Target, a phosphoesterase from Eubacterium: MKKVIIISDSHGNLDNVRKIVEKEKNYDMVIHLGDLIGQDDLLKEICKCEIKCVRGNCDLMSENPLFDVVEVEKNKIFITHGHCFGVNFGVEKLCYAAEEEGCKIAMYGHTHYPANSVYGGIIVVNPGSVSQPRQLNHKPTYGILTVDDSGKLDVRIQYV

Starting binder, a nanobody (VHH): DVQLQESGGGSVQAGGSLTLSCTASGLIFTIYLTGWYRQAPGKERELIATIFSSGRKHYKDSVQGRFIITRDNTGDNTKSTVTLQMNRLKPEDTAVYYCNTVRTNQPGQTWGQGTRVTVSS

The site is a largely helical patch of the target, with Phe89, Lys93 and Tyr96 beside the acidic Glu99, Glu100 and Glu101, and with Phe67, Cys84 and Phe85 on neighbouring loops. In the starting design, the binder's CDR2 lies over Tyr96 and Glu100, its CDR1 reaches Phe67 and Phe85, and its CDR3 and framework surround Lys93. Residues are numbered sequentially along each chain, without an antibody numbering scheme. All structures and changes in binding described here are computed, and none is measured.

## Variant 1: Thr30→Ser

The binder with Thr30→Ser should bind the target about as avidly as the running best, here the starting design. Neither side chain at this CDR1 position makes a lasting contact with the target, so losing a methyl group probably matters little. Thr30 stays.

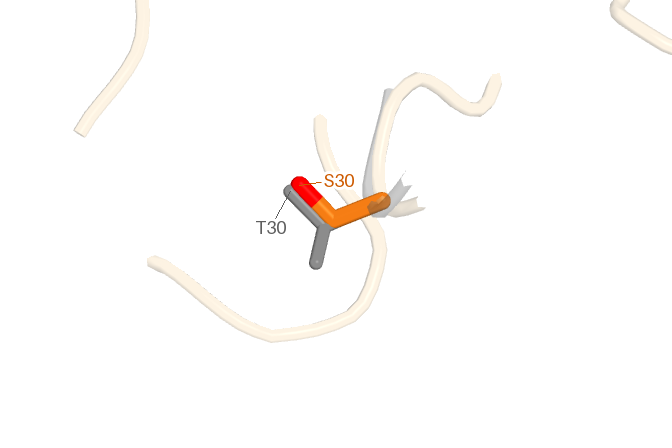
Thr30→Ser, with no target residue near enough to draw; close-ups show the old side chain in gray, the new one in orange and target residues in blue. In every panel, a dashed line is a polar contact in that particular model; the description keeps to bonds found in a majority of the models.

## Variant 2: Val102→Gly

Val102→Gly makes predicted binding much weaker. In CDR3, valine rests against the target's Cys84, Phe85 and Lys93, whereas the glycine variant cannot be placed reliably on the target. Removing the side chain probably empties a hydrophobic contact and makes the loop floppier. The change is dropped.

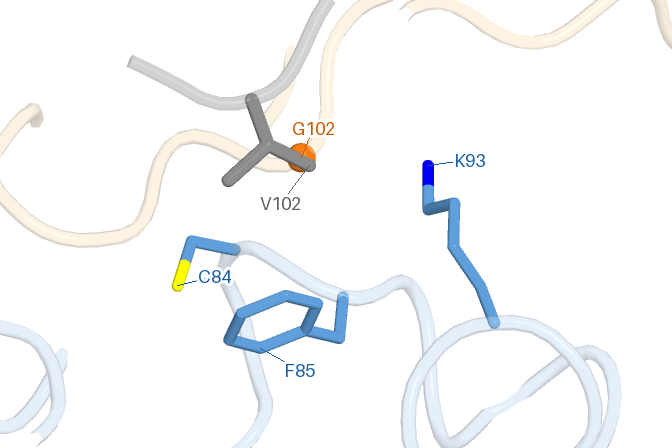
Val102→Gly laid onto the earlier pose, with the target's Cys84, Phe85 and Lys93.

## Variant 3: Pro107→Asn

The Pro107→Asn variant is thought to leave this binder better able to bind the target. Both residues only graze the target's Arg55, Leu66 and His83, and the binder's Gln109 loses a hydrogen bond to Lys93, so the contacts do not explain the gain. Replacing proline may let CDR3 settle more comfortably. This becomes the running best.

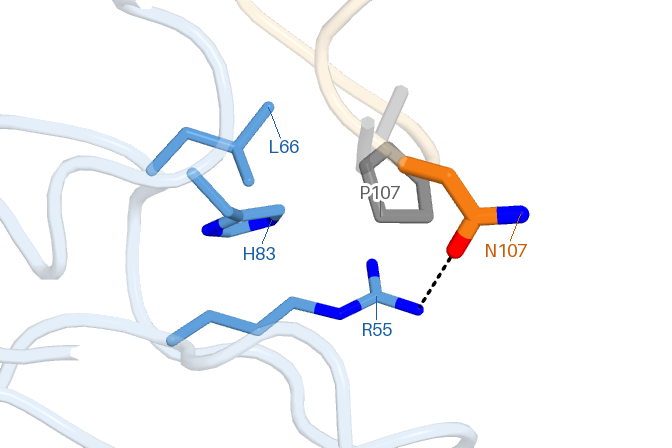
Pro107→Asn, with the target's Arg55, Leu66 and His83.

## Variant 4: Thr50→Tyr, His58→Val, Thr104→Ile

Relative to the running best, this variant is predicted to bind far worse. Thr50 and His58 in CDR2 both lie against the target's Tyr96, while Thr104 in CDR3 brushes Leu66 and Phe67. With the changes, no dependable pose emerges. A bulky tyrosine might crowd Tyr96, but the three effects cannot be separated, and none of the changes is kept.

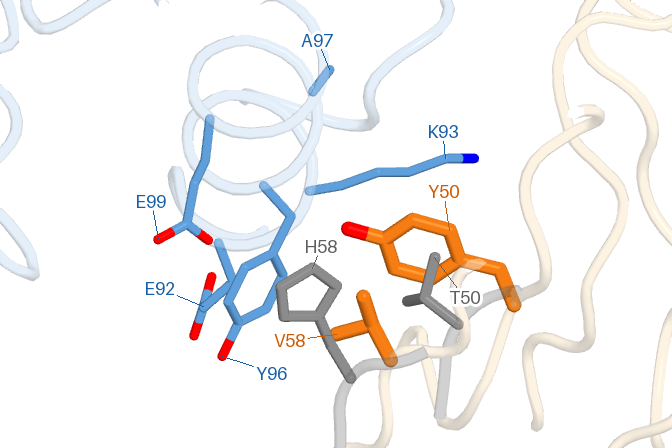
Thr50→Tyr and His58→Val, with the target's Glu92, Lys93, Tyr96, Ala97 and Glu99.

## Variant 5: Tyr32→Phe

The Tyr32→Phe variant's affinity is estimated to be lower than that of the running best. This CDR1 tyrosine sits against the target's Phe67, Phe85 and Glu101 and hydrogen-bonds to Glu101. Phenylalanine keeps the packing and also reaches Ala97 and Glu100, but cannot form that bond, and the binder's Arg56 stops packing against Glu100. The hydroxyl seems worth more than the extra contact, so Tyr32 stays.

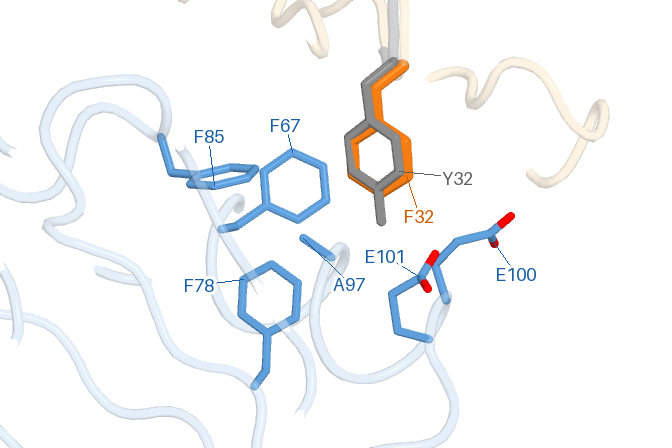
Tyr32→Phe, with target residues including Phe67, Phe85, Glu100 and Glu101.

## Variant 6: Arg56→Lys, Asn100→Phe, Asn107→Lys

With these three changes, the binder's modelled hold on the target loosens greatly. Beforehand, Arg56 forms a salt bridge with the target's Glu100, Asn100 hydrogen-bonds to Lys93, and Asn107 lightly touches the loops around Arg55. The variant has no convincing pose. Phenylalanine cannot replace the hydrogen bond, and Lys107 could be repelled by Arg55, though neither cause is isolated. All three are discarded.

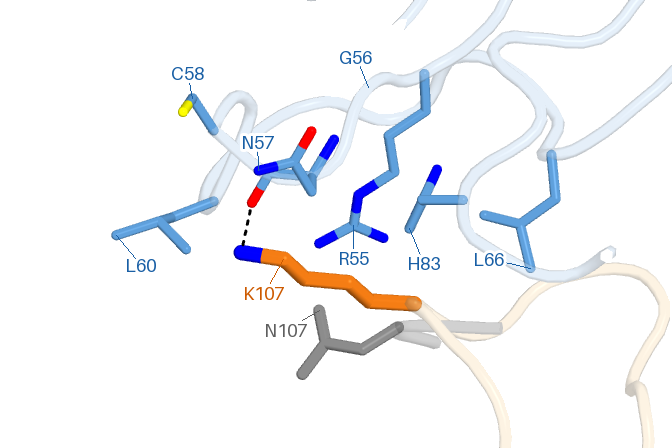
Asn107→Lys, with target residues including Arg55, Leu66 and His83.

## Variant 7: Arg56→Ser, Asn100→Ser, Asn105→Ser

The binder with these three serines should bind less avidly than the running best. None keeps a steady contact, so the links to the target's Glu100 and Lys93 disappear, along with Asn105's slight touch on Leu66. The pose shifts, and the binder's Leu47, Val102 and Gln109 lose contacts with Tyr96, Lys93 and the His83 backbone, respectively. Serine is probably too short to reach the old partners. The running best stands.

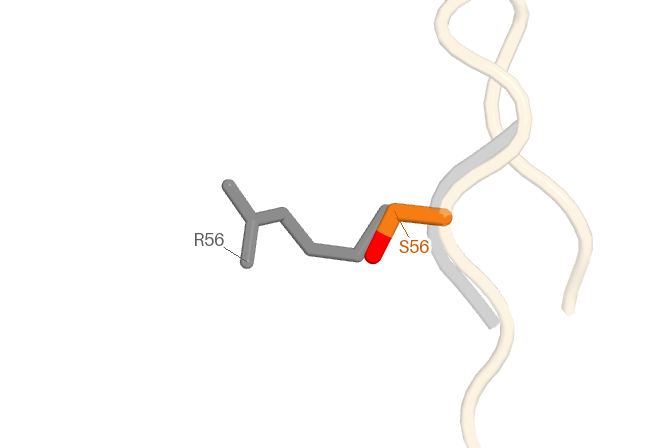
Arg56→Ser, with the old binder laid onto the new pose and no target residue close enough to draw.

## Variant 8: Asn100→Thr

Asn100→Thr makes computed binding far weaker. The CDR3 asparagine hydrogen-bonds to the target's Lys93, and with threonine the binder finds no reliable placement. Threonine is polar too, but shorter and branched near the backbone, which suggests that the reach and shape of the amide matter. Asn100 is retained.

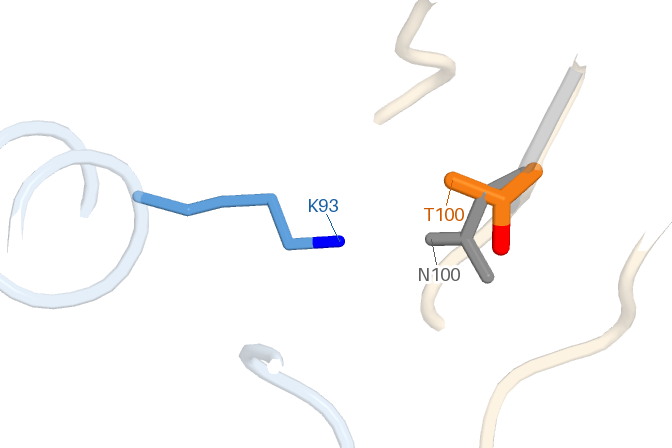
Asn100→Thr laid onto the earlier pose, with the target's Lys93.

## Variant 9: His58→Asn

The His58→Asn variant is thought to leave the binder better able to bind. Both CDR2 side chains lie against the target's Tyr96, so the contacts offer no clear explanation. The smaller amide may simply fit better beside the ring. Asn58 joins Asn107 in the running best.

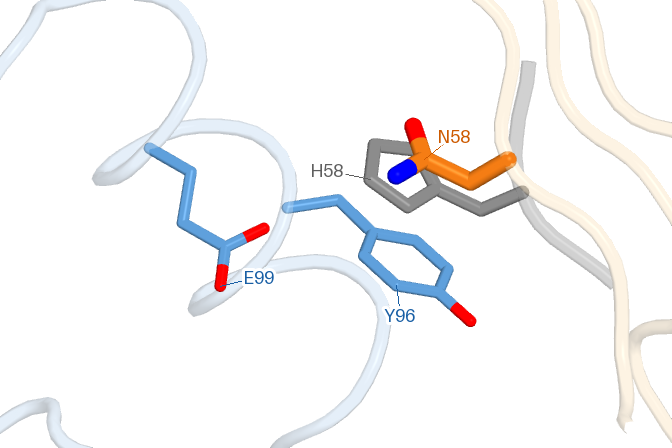
His58→Asn, with the target's Tyr96 and Glu99.

## Variant 10: Val102→Leu

Relative to the running best, the Val102→Leu variant is predicted to bind worse. Leucine still meets the target's Cys84 and Phe85 but loses valine's contact with Lys93, and the binder's Tyr32 comes away from Phe85. The longer side chain seems to disturb the local packing in this setting. It is not adopted here.

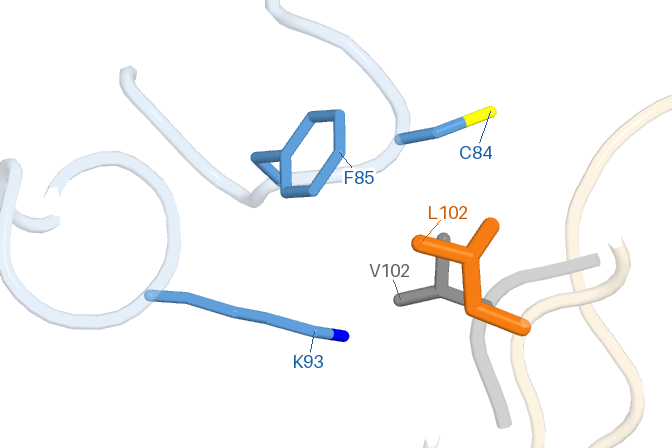
Val102→Leu, with the target's Cys84, Phe85 and Lys93.

## Variant 11: Tyr59→His

The Tyr59→His variant's affinity is estimated to fall below that of the running best. This CDR2 tyrosine only skims the target's Tyr96, and histidine makes no lasting contact. So small a difference hardly explains the result, though tyrosine may also support the binder's own structure. Tyr59 stays.

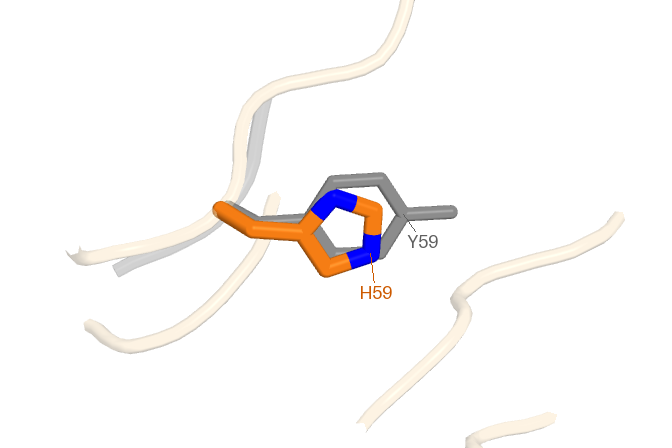
Tyr59→His, with no target residue within drawing range.

## Variant 12: Ile28→Thr, Val102→Leu, Gln109→Asp

With these changes, the binder's predicted hold on the target tightens. Position 28 in CDR1 stays clear of the target. Leu102 again touches Cys84 and Phe85 but not Lys93, and again Tyr32 leaves Phe85. In CDR3, Asp109 keeps glutamine's contact with Cys84 but not the hydrogen bond to Lys93, which Gln109 has regained in the running best. The binder's Tyr37 also loses its bond to Lys93.

These losses do not explain the gain. Since leucine alone is unfavorable, the benefit presumably depends on one or both of the other changes. A negative charge near Lys93 could help, although no salt bridge appears. All three are carried forward.

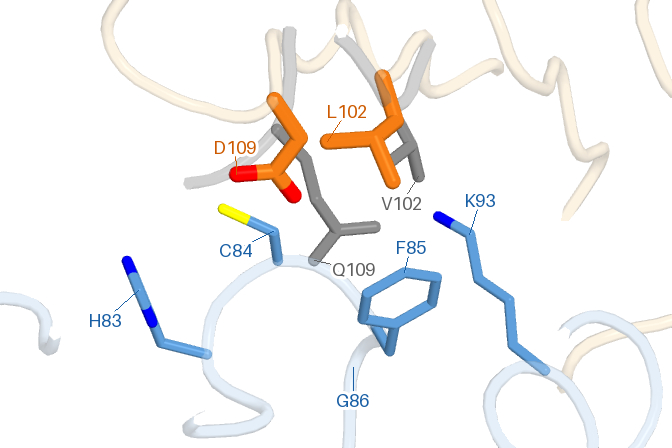
Val102→Leu and Gln109→Asp, with the target's His83, Cys84, Phe85, Gly86 and Lys93.

## Variant 13: Phe52→Gly, Arg56→Ala, Leu102→Phe

The binder with these changes should bind far less avidly than the running best. Phe52 covers the target's Tyr96, Ala97 and Glu100, and Leu102 rests on Cys84 and Phe85. Arg56 now forms its salt bridge with Glu99 and also hydrogen-bonds to that residue's backbone. The variant yields no trustworthy pose. Stripping two large CDR2 side chains and crowding position 102 could each contribute, and the set is dropped.

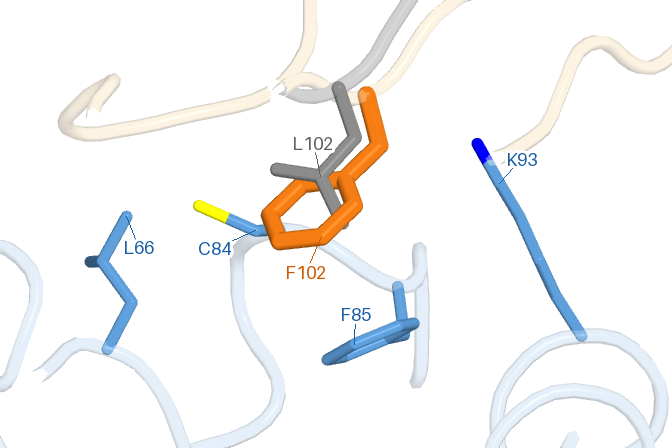
Leu102→Phe, with the target's Leu66, Cys84, Phe85 and Lys93.

## Variant 14: Asn105→Asp

Asn105→Asp makes predicted binding essentially no different. Neither residue at this CDR3 position holds a contact with the target, so the added charge probably faces solvent. Asn105 remains.

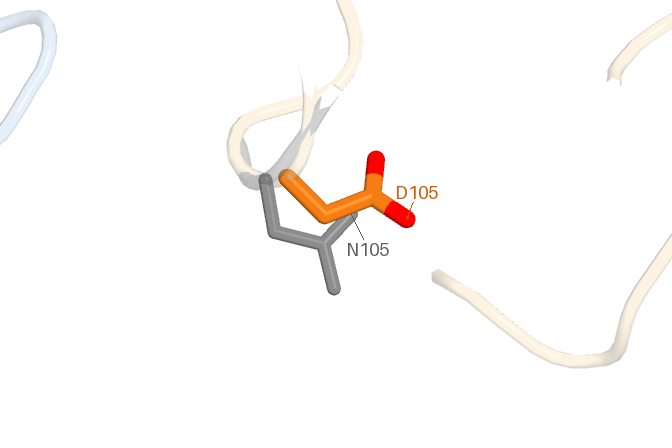
Asn105→Asp, with no target residue near enough to show.

## Variant 15: Ser54→Phe, Arg56→Lys, Asn58→Asp

This variant is thought to leave the binder much less able to bind. In CDR2, Ser54 hydrogen-bonds to the target's Glu100, Arg56 engages Glu99, and Asn58 lies against Tyr96. After the changes, the pose is uncertain. Phenylalanine removes a hydrogen-bond donor, lysine offers fewer bonding options than arginine, and aspartate brings negative charge toward an acidic patch. Any of these could be responsible, and none is kept.

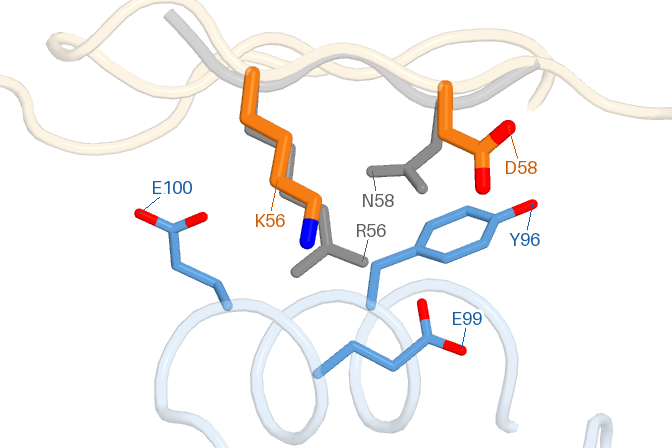
Arg56→Lys and Asn58→Asp laid onto the earlier pose, with the target's Tyr96, Glu99 and Glu100.

## The resulting design

The best design overall is variant 12: DVQLQESGGGSVQAGGSLTLSCTASGLTFTIYLTGWYRQAPGKERELIATIFSSGRKNYKDSVQGRFIITRDNTGDNTKSTVTLQMNRLKPEDTAVYYCNTLRTNQNGDTWGQGTRVTVSS

It carries Ile28→Thr, His58→Asn, Val102→Leu, Pro107→Asn and Gln109→Asp. It is predicted to bind far better than the starting design, and its interface is modelled with confidence.

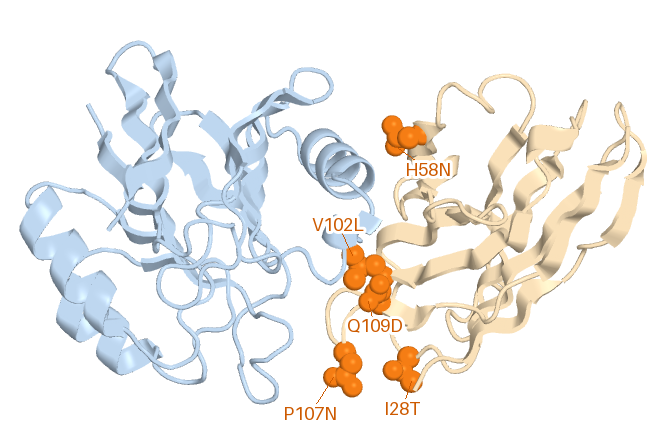
The final complex, with the target in pale blue, the binder in pale orange and side chains that differ from the start as orange spheres.

## What the target wants

The predictions favor polar partners for the target's charged residues. The clearest cases are the binder's Asn100 amide for Lys93 and Tyr32 hydroxyl for Glu101. Ser54 and Arg56 serve Glu100 and Glu99, although both are changed only in combinations.

The target's aromatic residues call for close packing. The binder's Leu47, Thr50, Phe52 and Asn58 surround Tyr96, while the framework's Tyr37, Arg45 and Trp111 meet Phe89. Against Cys84 and Phe85, the predictions favor a medium-sized aliphatic residue at binder position 102, with leucine favored only alongside Thr28 and Asp109. They also prefer asparagine to histidine at 58 and to proline at 107.

The single changes to avoid are glycine at 102, threonine at 100, phenylalanine at 32 and histidine at 59. Combinations that remove Arg56 or add bulky rings at the interface also fare poorly in the predictions, while positions 30 and 105 tolerate the conservative changes tried.